# Reading a nanobody interface on phosphoribosyl-AMP cyclohydrolase

The target is phosphoribosyl-AMP cyclohydrolase from a Candidatus Bathyarchaeota archaeon: MEKLTLNPEKAKEIAEKLNYRHNGLVVVVAQEAETDKVLMVAFADKEAIEKTLTTGFVHYWSTQRKKLWLKGETSGNYQTLKEIYFDCDLDAVLVKVYQTGGACHLGYKTCFFRKLEDGKLQIVEKKVFGGKSEKPE

The starting binder is a nanobody (VHH) of 118 residues: QVQLVESGGGLVQPGGSLRLSCVASGFTVSFIASNWFRQAPGKEREFVAGVLYVDGSTYYADSVKGRFTVSRDDAKNTVYLQMNSLKPEDTGVYYCKRTRESTLKALWGQGTQVTVSS

Here is the predicted structure of the unmutated complex.
Amino acid sequence: MEKLTLNPEKAKEIAEKLNYRHNGLVVVVAQEAETDKVLMVAFADKEAIEKTLTTGFVHYWSTQRKKLWLKGETSGNYQTLKEIYFDCDLDAVLVKVYQTGGACHLGYKTCFFRKLEDGKLQIVEKKVFGGKSEKPE
Amino acid sequence: QVQLVESGGGLVQPGGSLRLSCVASGFTVSFIASNWFRQAPGKEREFVAGVLYVDGSTYYADSVKGRFTVSRDDAKNTVYLQMNSLKPEDTGVYYCKRTRESTLKALWGQGTQVTVSS
């Protein structure tokens, strides 16, 4: 599986082209490359974009903790970058990834595991605790 | 078949040190990252330390920061956890989790017991 990376100078160049219109942040949508399943939505600052492009592993900015966050740093559930797309205003990016384990800290492959059906929020995904993840069942 | 084997656990007094090892057996297997977790009796497994191979970044749980160091020896396909200034609350089974480069899937070891007792 081929990981996408750029040299540091090219990564800085690309990161500087983005429009960080939300208090220094862009929106990041993570999608599983093989299935097109949407995994999660989060934010990234310039540094997170640069590190994503140089390492080939997705980094976010945590708005709750106000710090840079390597996806998987405490779970091992890394998102390996395969492709990156930029929206028309350059203020959001789509990262196509291989998701080790699951994206959701609650044990689901996707954070979008609740569906509105019959006026109710129904859980429509199964937990995918791959092996001995950070939360045993 | 690639297997991870942890070693180096044991009984130690508070303030002591241990070095855990996690060796991968089998054909030459490359990893993108290695992580250490621990589980105390009756508690959930928790993250301890990790390393991302591409840039050498290391990550530590707040409870161990400054006392534990993760490192690796790629020639021996081994990752280490140096544990210094050990406390009774560090007691638990320590597991290594390593993510393979070729598949991007994680492997787990069987665990090694660390007991810190006064």

The site consists mostly of loops. The target's stretch from Glu73 to Tyr78 offers polar groups and an aromatic ring, while its Thr55, Phe57 and Leu70 meet the binder's CDR2, and its Thr80, Tyr98 and Thr100 meet CDR3. Numbering is sequential along each chain and follows no antibody scheme.

All structures and binding outcomes here come from computation, with none measured. Each design makes one mutation in the reference, the best binder so far, which at first is the starting sequence.

## Around the target's Ser75 and Tyr78

What does K97E, a charge reversal in CDR3, do to binding?

Prediction: The effect is strongly negative. In the reference, the binder's Lys97 hydrogen-bonds to the backbone of target Ser75, whereas the mutant cannot be placed reliably. Lysine donates hydrogen bonds and glutamate normally only accepts them, so the loop probably loses a partner it needs. Lys97 stays.

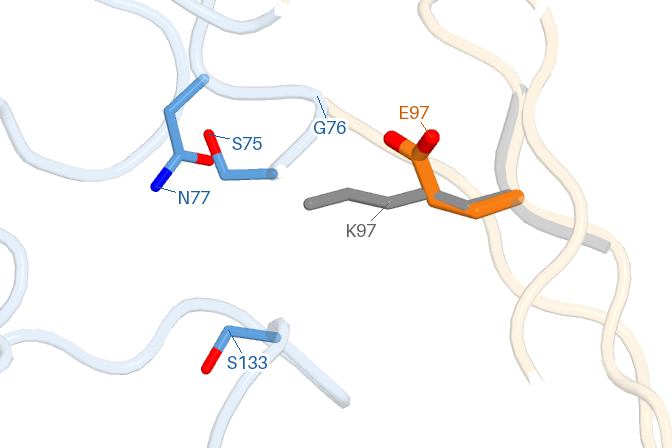
K97E laid onto the earlier pose, with the old side chain gray, the new one orange, and target residues including Ser75, Gly76 and Asn77 blue. Dashes in these pictures mark polar contacts in a single prediction; the discussion ignores those that don't recur across predictions.

How does A33Y, which adds a ring to CDR1, fare?

Prediction: It is expected to impair binding greatly and is dropped. The binder's Ala33 rests against target Tyr78, and with tyrosine there the complex becomes uncertain. A space that suits a methyl group may be too tight for a ring.

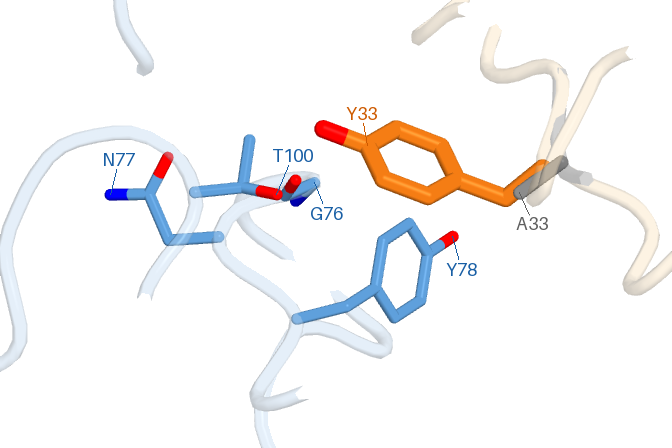
A33Y laid onto the earlier pose, near target Gly76, Asn77, Tyr78 and Thr100.

## Where CDR3 and CDR2 meet the target

What happens when L104Y puts a ring in CDR3?

Prediction: The effect is positive, and this design becomes the reference. Like the leucine before it, the binder's Tyr104 lies against target Thr80 and Tyr98 and makes a backbone hydrogen bond to target Thr100. Since the partners are unchanged, the gain may come from the broader side chain covering them more fully.

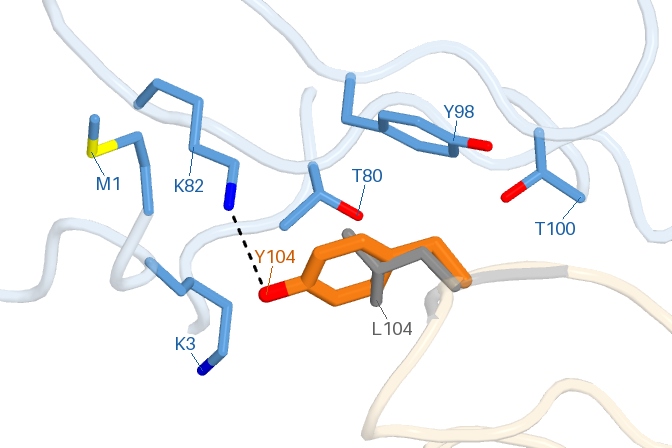
L104Y with target Met1, Thr80, Tyr98 and Thr100.

How does a positive charge in CDR2, from Y59R, affect the complex?

Prediction: Modelled binding is impaired, so Tyr59 remains. This binder tyrosine contacts target Leu70 and Glu73. Arginine keeps both contacts and adds a salt bridge to that glutamate, but the binder's Asp55 loses touch with target Thr55. The charge pair apparently fails to make up for the lost ring or the shift elsewhere.

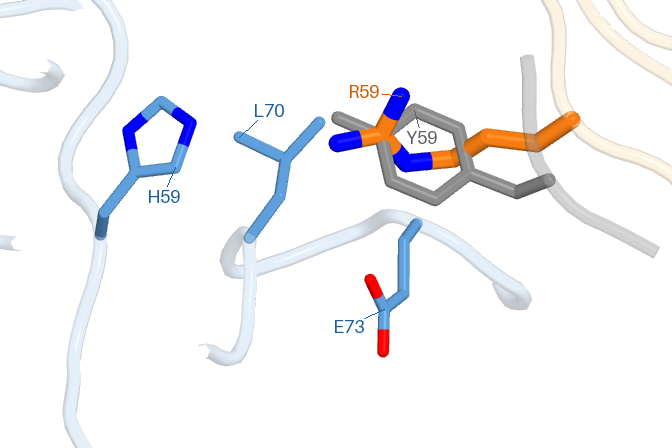
Y59R with target His59, Leu70 and Glu73.

What follows from Y104T, which gives CDR3 a small polar side chain?

Prediction: The effect is large and negative. The binder's Thr104 retains the backbone hydrogen bond to target Thr100 but gives up tyrosine's packing against target Thr80 and Tyr98. This suggests that the backbone bond alone is not enough, and the reference keeps Tyr104.

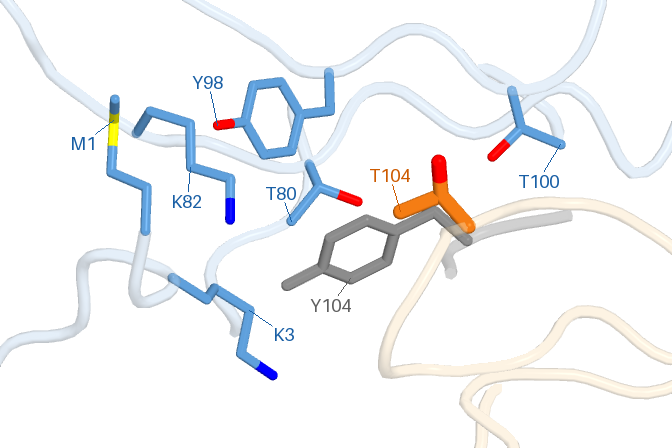
Y104T beside target Thr80, Tyr98 and Thr100.

What difference does one more carbon make in CDR2, with V54L?

Prediction: The mutation is expected to impair binding severely and is set aside. The binder's Val54 fits against target Thr55 and Phe57, while the leucine design finds no dependable binding position. Both side chains are hydrophobic, so leucine's length and different branching are the likelier problem.

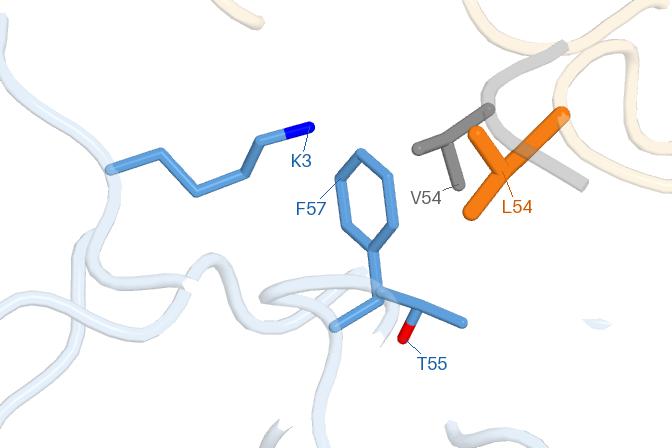
V54L with target Lys3, Thr55 and Phe57.

How does Y104H, exchanging one CDR3 ring for another, compare?

Prediction: Its effect is strongly negative, leaving the reference unchanged. The binder's His104 touches target Tyr98 and hydrogen-bonds to target Thr100, but lacks tyrosine's contact with target Thr80. Elsewhere, binder Ile32 gains target Tyr78, binder Leu52 gains target Thr55, and binder Asp55 forms a salt bridge with target Lys51, while binder Phe37 leaves target Ser75. The smaller, more polar ring may let the nanobody shift into a poorer fit despite these new contacts.

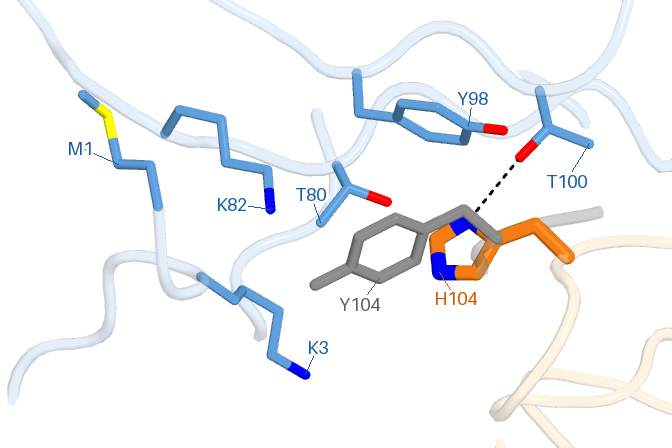
Y104H near target Thr80, Tyr98 and Thr100.

## CDR1 and the target's aromatic rings

What does the flexible side chain of A33M do in CDR1?

Prediction: Computed binding is greatly impaired, and Ala33 is retained. Its contact with target Tyr78 gives way to a complex too uncertain to interpret. With methionine and tyrosine both faring badly, size seems to be the constraint here.

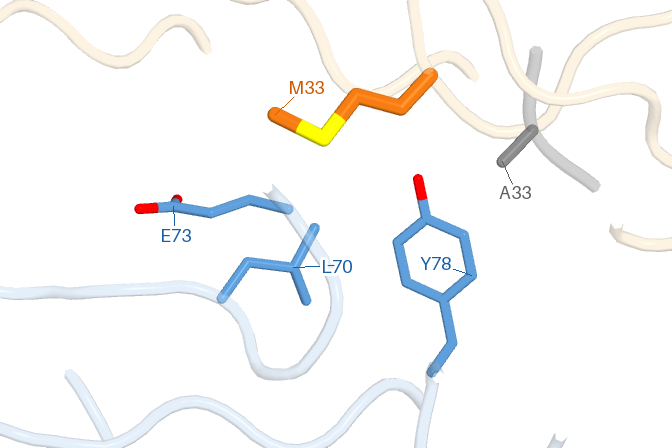
A33M with target Leu70, Glu73 and Tyr78.

What comes of shortening a polar CDR1 residue with N35S?

Prediction: A large negative effect rules this design out. The binder's Asn35 hydrogen-bonds to target Tyr78. Serine can form such bonds too but may not reach far enough, although the mutant yields no trustworthy structure in which to check.

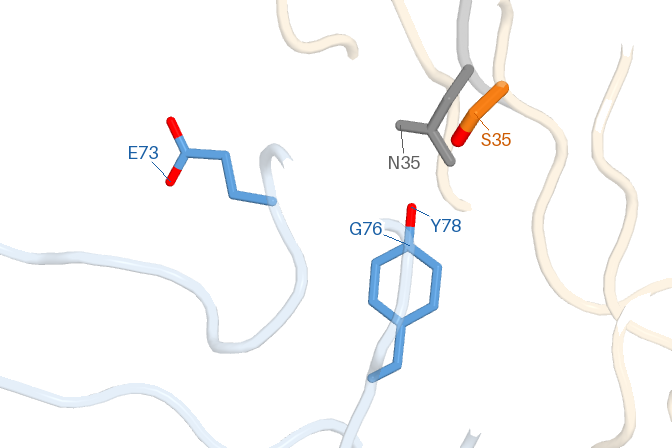
N35S with target Glu73, Gly76 and Tyr78.

How does the interface respond to I32Y, also in CDR1?

Prediction: This mutation is expected to impair binding sharply, so Ile32 stays. The binder's isoleucine leans on target Phe57. Tyrosine could in principle stack with that ring, yet its design has no well-defined pose, perhaps because the wider, rigid side chain does not fit.

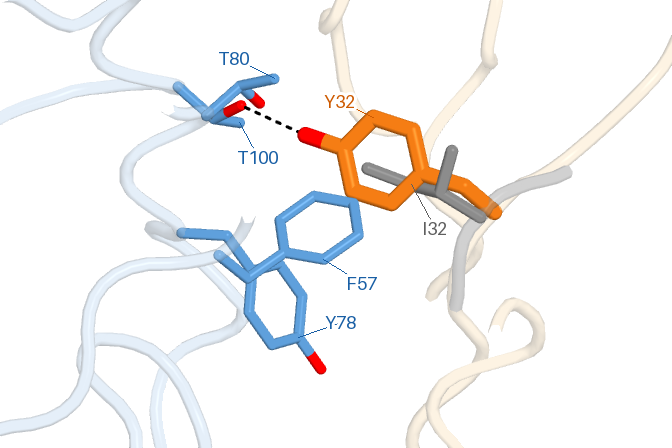
I32Y with target Phe57, Tyr78, Thr80 and Thr100.

## Along the target's Leu70 to Tyr78 stretch and beyond

What happens when T99V replaces a hydroxyl with a methyl group in CDR3?

Prediction: Modelled binding improves, and Val99 joins Tyr104 in the reference. The binder's Thr99 only grazes target Gly76, Tyr78 and Thr100. Valine settles against the latter two, and binder Lys97 gains contact with target Gly76. The two side chains are similar in shape, which suggests that this spot prefers a nonpolar surface.

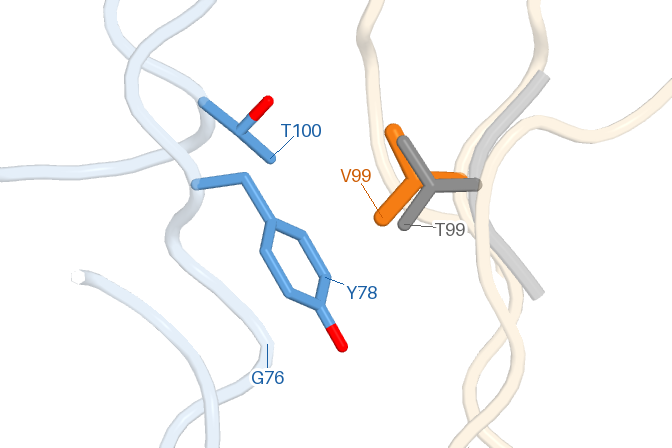
T99V with target Gly76, Tyr78 and Thr100.

How does valine fare in CDR2, through Y59V?

Prediction: The effect is strongly negative, and the mutation is discarded. The binder's Tyr59 spans target Leu70 and Glu73, whereas valine meets only the glutamate. It is probably too short to maintain the hydrophobic contact with the leucine.

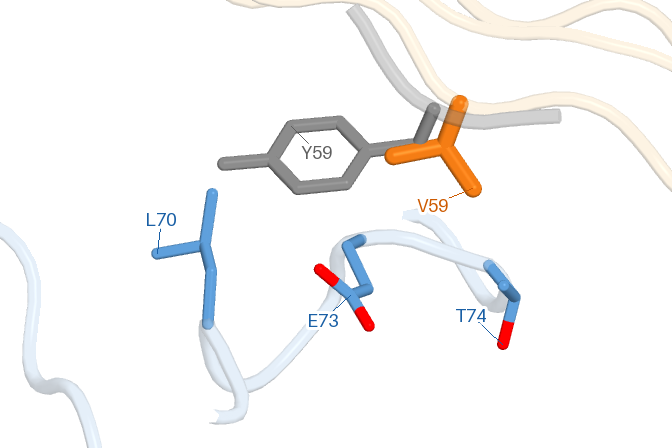
Y59V with target Leu70, Glu73 and Thr74.

What does V99I, a small enlargement in CDR3, change?

Prediction: The effect is about neutral, so the reference keeps Val99. Isoleucine sits against target Tyr78 and Thr100 just as valine does. There appears to be room for the extra carbon, but it finds no new partner.

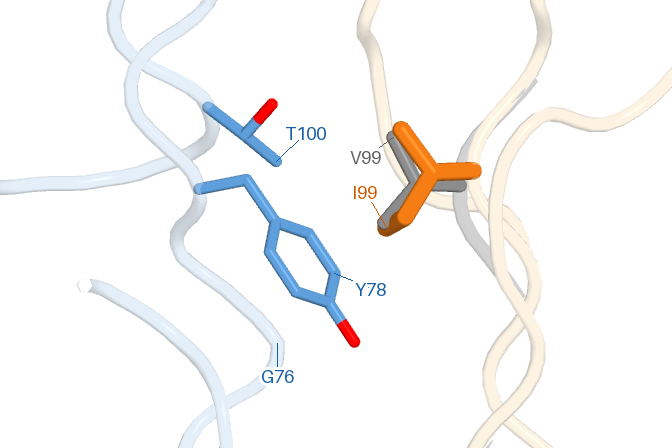
V99I beside target Gly76, Tyr78 and Thr100.

What results from removing a CDR3 charge with R100L?

Prediction: The mutation is expected to improve binding and is carried forward. Neither arginine nor leucine at binder position 100 makes lasting contact with the target. New hydrogen bonds appear elsewhere, from binder Asn35 to the backbone of target Glu73 and from binder Tyr104 to the backbone of target Met1. The benefit may be indirect, through the shape of CDR3, but the contacts do not reveal how.

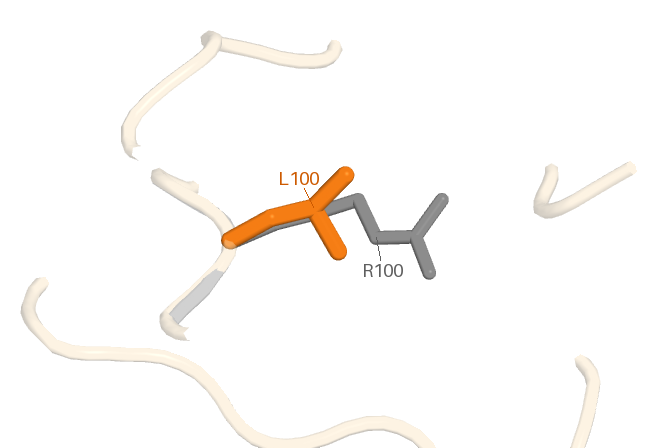
R100L, with no target residue close enough to be drawn.

What if N35D turns a CDR1 amide into an acid?

Prediction: Computed binding is heavily impaired, and Asn35 is kept. Aspartate still hydrogen-bonds to target Tyr78 and also presses against it, but loses asparagine's bond to the backbone of target Glu73. The missing amide donor is a plausible cause, as is the cost of burying a charge.

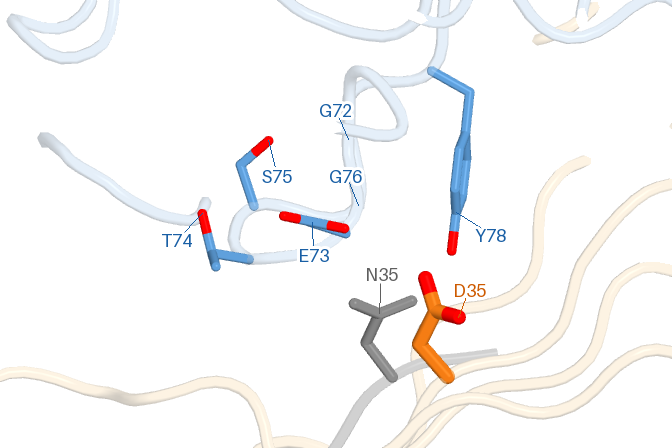
N35D with the target loop from Gly72 to Gly76, and target Tyr78.

How does CDR1 take I32F, a ring without a hydroxyl?

Prediction: The effect is very negative, and the reference stands. The binder's Ile32 contacts target Phe57, but the phenylalanine design cannot be positioned with confidence. Tyrosine behaves the same way, which points to the ring's bulk or shape more than to polarity.

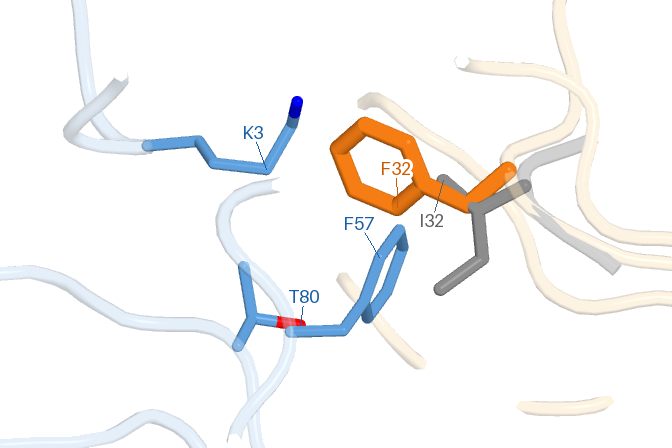
I32F with target Lys3, Phe57 and Thr80.

What does Y59L, an aliphatic replacement in CDR2, do?

Prediction: It is expected to impair binding greatly and is not adopted. The binder's Tyr59 lies across target Leu70 and Glu73, while leucine leaves the docking unresolved. Hydrophobicity alone seems insufficient. Reach and a flat surface may matter, since arginine offers both and suffers a milder setback than leucine or valine.

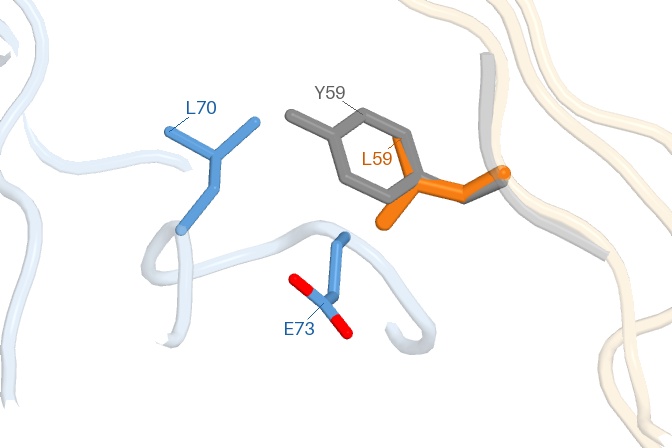
Y59L laid onto the earlier pose, beside target Leu70 and Glu73.

## The interface as a whole

The best design combines T99V, R100L and L104Y. Its modelled interface is confident, and it is predicted to bind far better than the starting nanobody.

Its sequence is: QVQLVESGGGLVQPGGSLRLSCVASGFTVSFIASNWFRQAPGKEREFVAGVLYVDGSTYYADSVKGRFTVSRDDAKNTVYLQMNSLKPEDTGVYYCKRVLESTYKALWGQGTQVTVSS

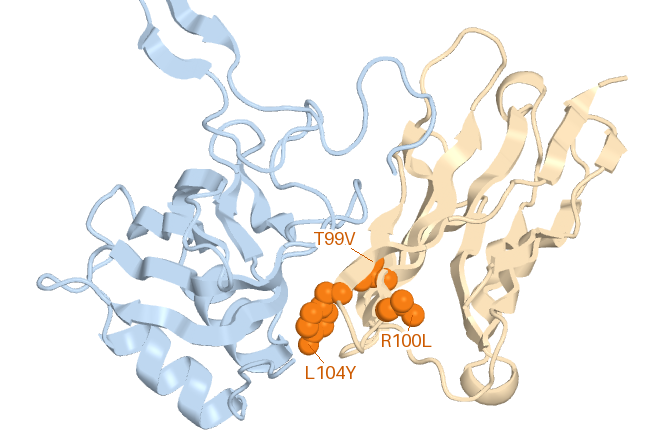
The whole final complex, with the target pale blue, the binder pale orange, and side chains that differ from the start as orange spheres.

In CDR3, the predictions favor tyrosine at binder position 104, covering target Met1, Thr80 and Tyr98, and valine or isoleucine at binder position 99, against target Tyr78 and Thr100. They also prefer leucine to arginine at binder position 100, away from direct contact.

Along the target's Glu73 to Tyr78 loop, they favor side chains that can donate hydrogen bonds. Binder Asn35 bonds to target Glu73 and Tyr78, and binder Lys97 to target Ser75 and Asn77. Binder Tyr59 is preferred for spanning target Leu70 and Glu73. Near target Phe57 and Tyr78, the binder does best with its compact, nonpolar Ile32, Ala33 and Val54. Its Phe37, Phe47, Leu52 and Trp108 add packing, though no mutation tests them.

The predictions argue against enlarging binder positions 32, 33 and 54, placing acids at 35 or 97, shortening 35, or trading the tyrosines at 59 and 104 for smaller residues. They favor close fit and retained hydrogen bonds over a salt bridge gained at the expense of packing.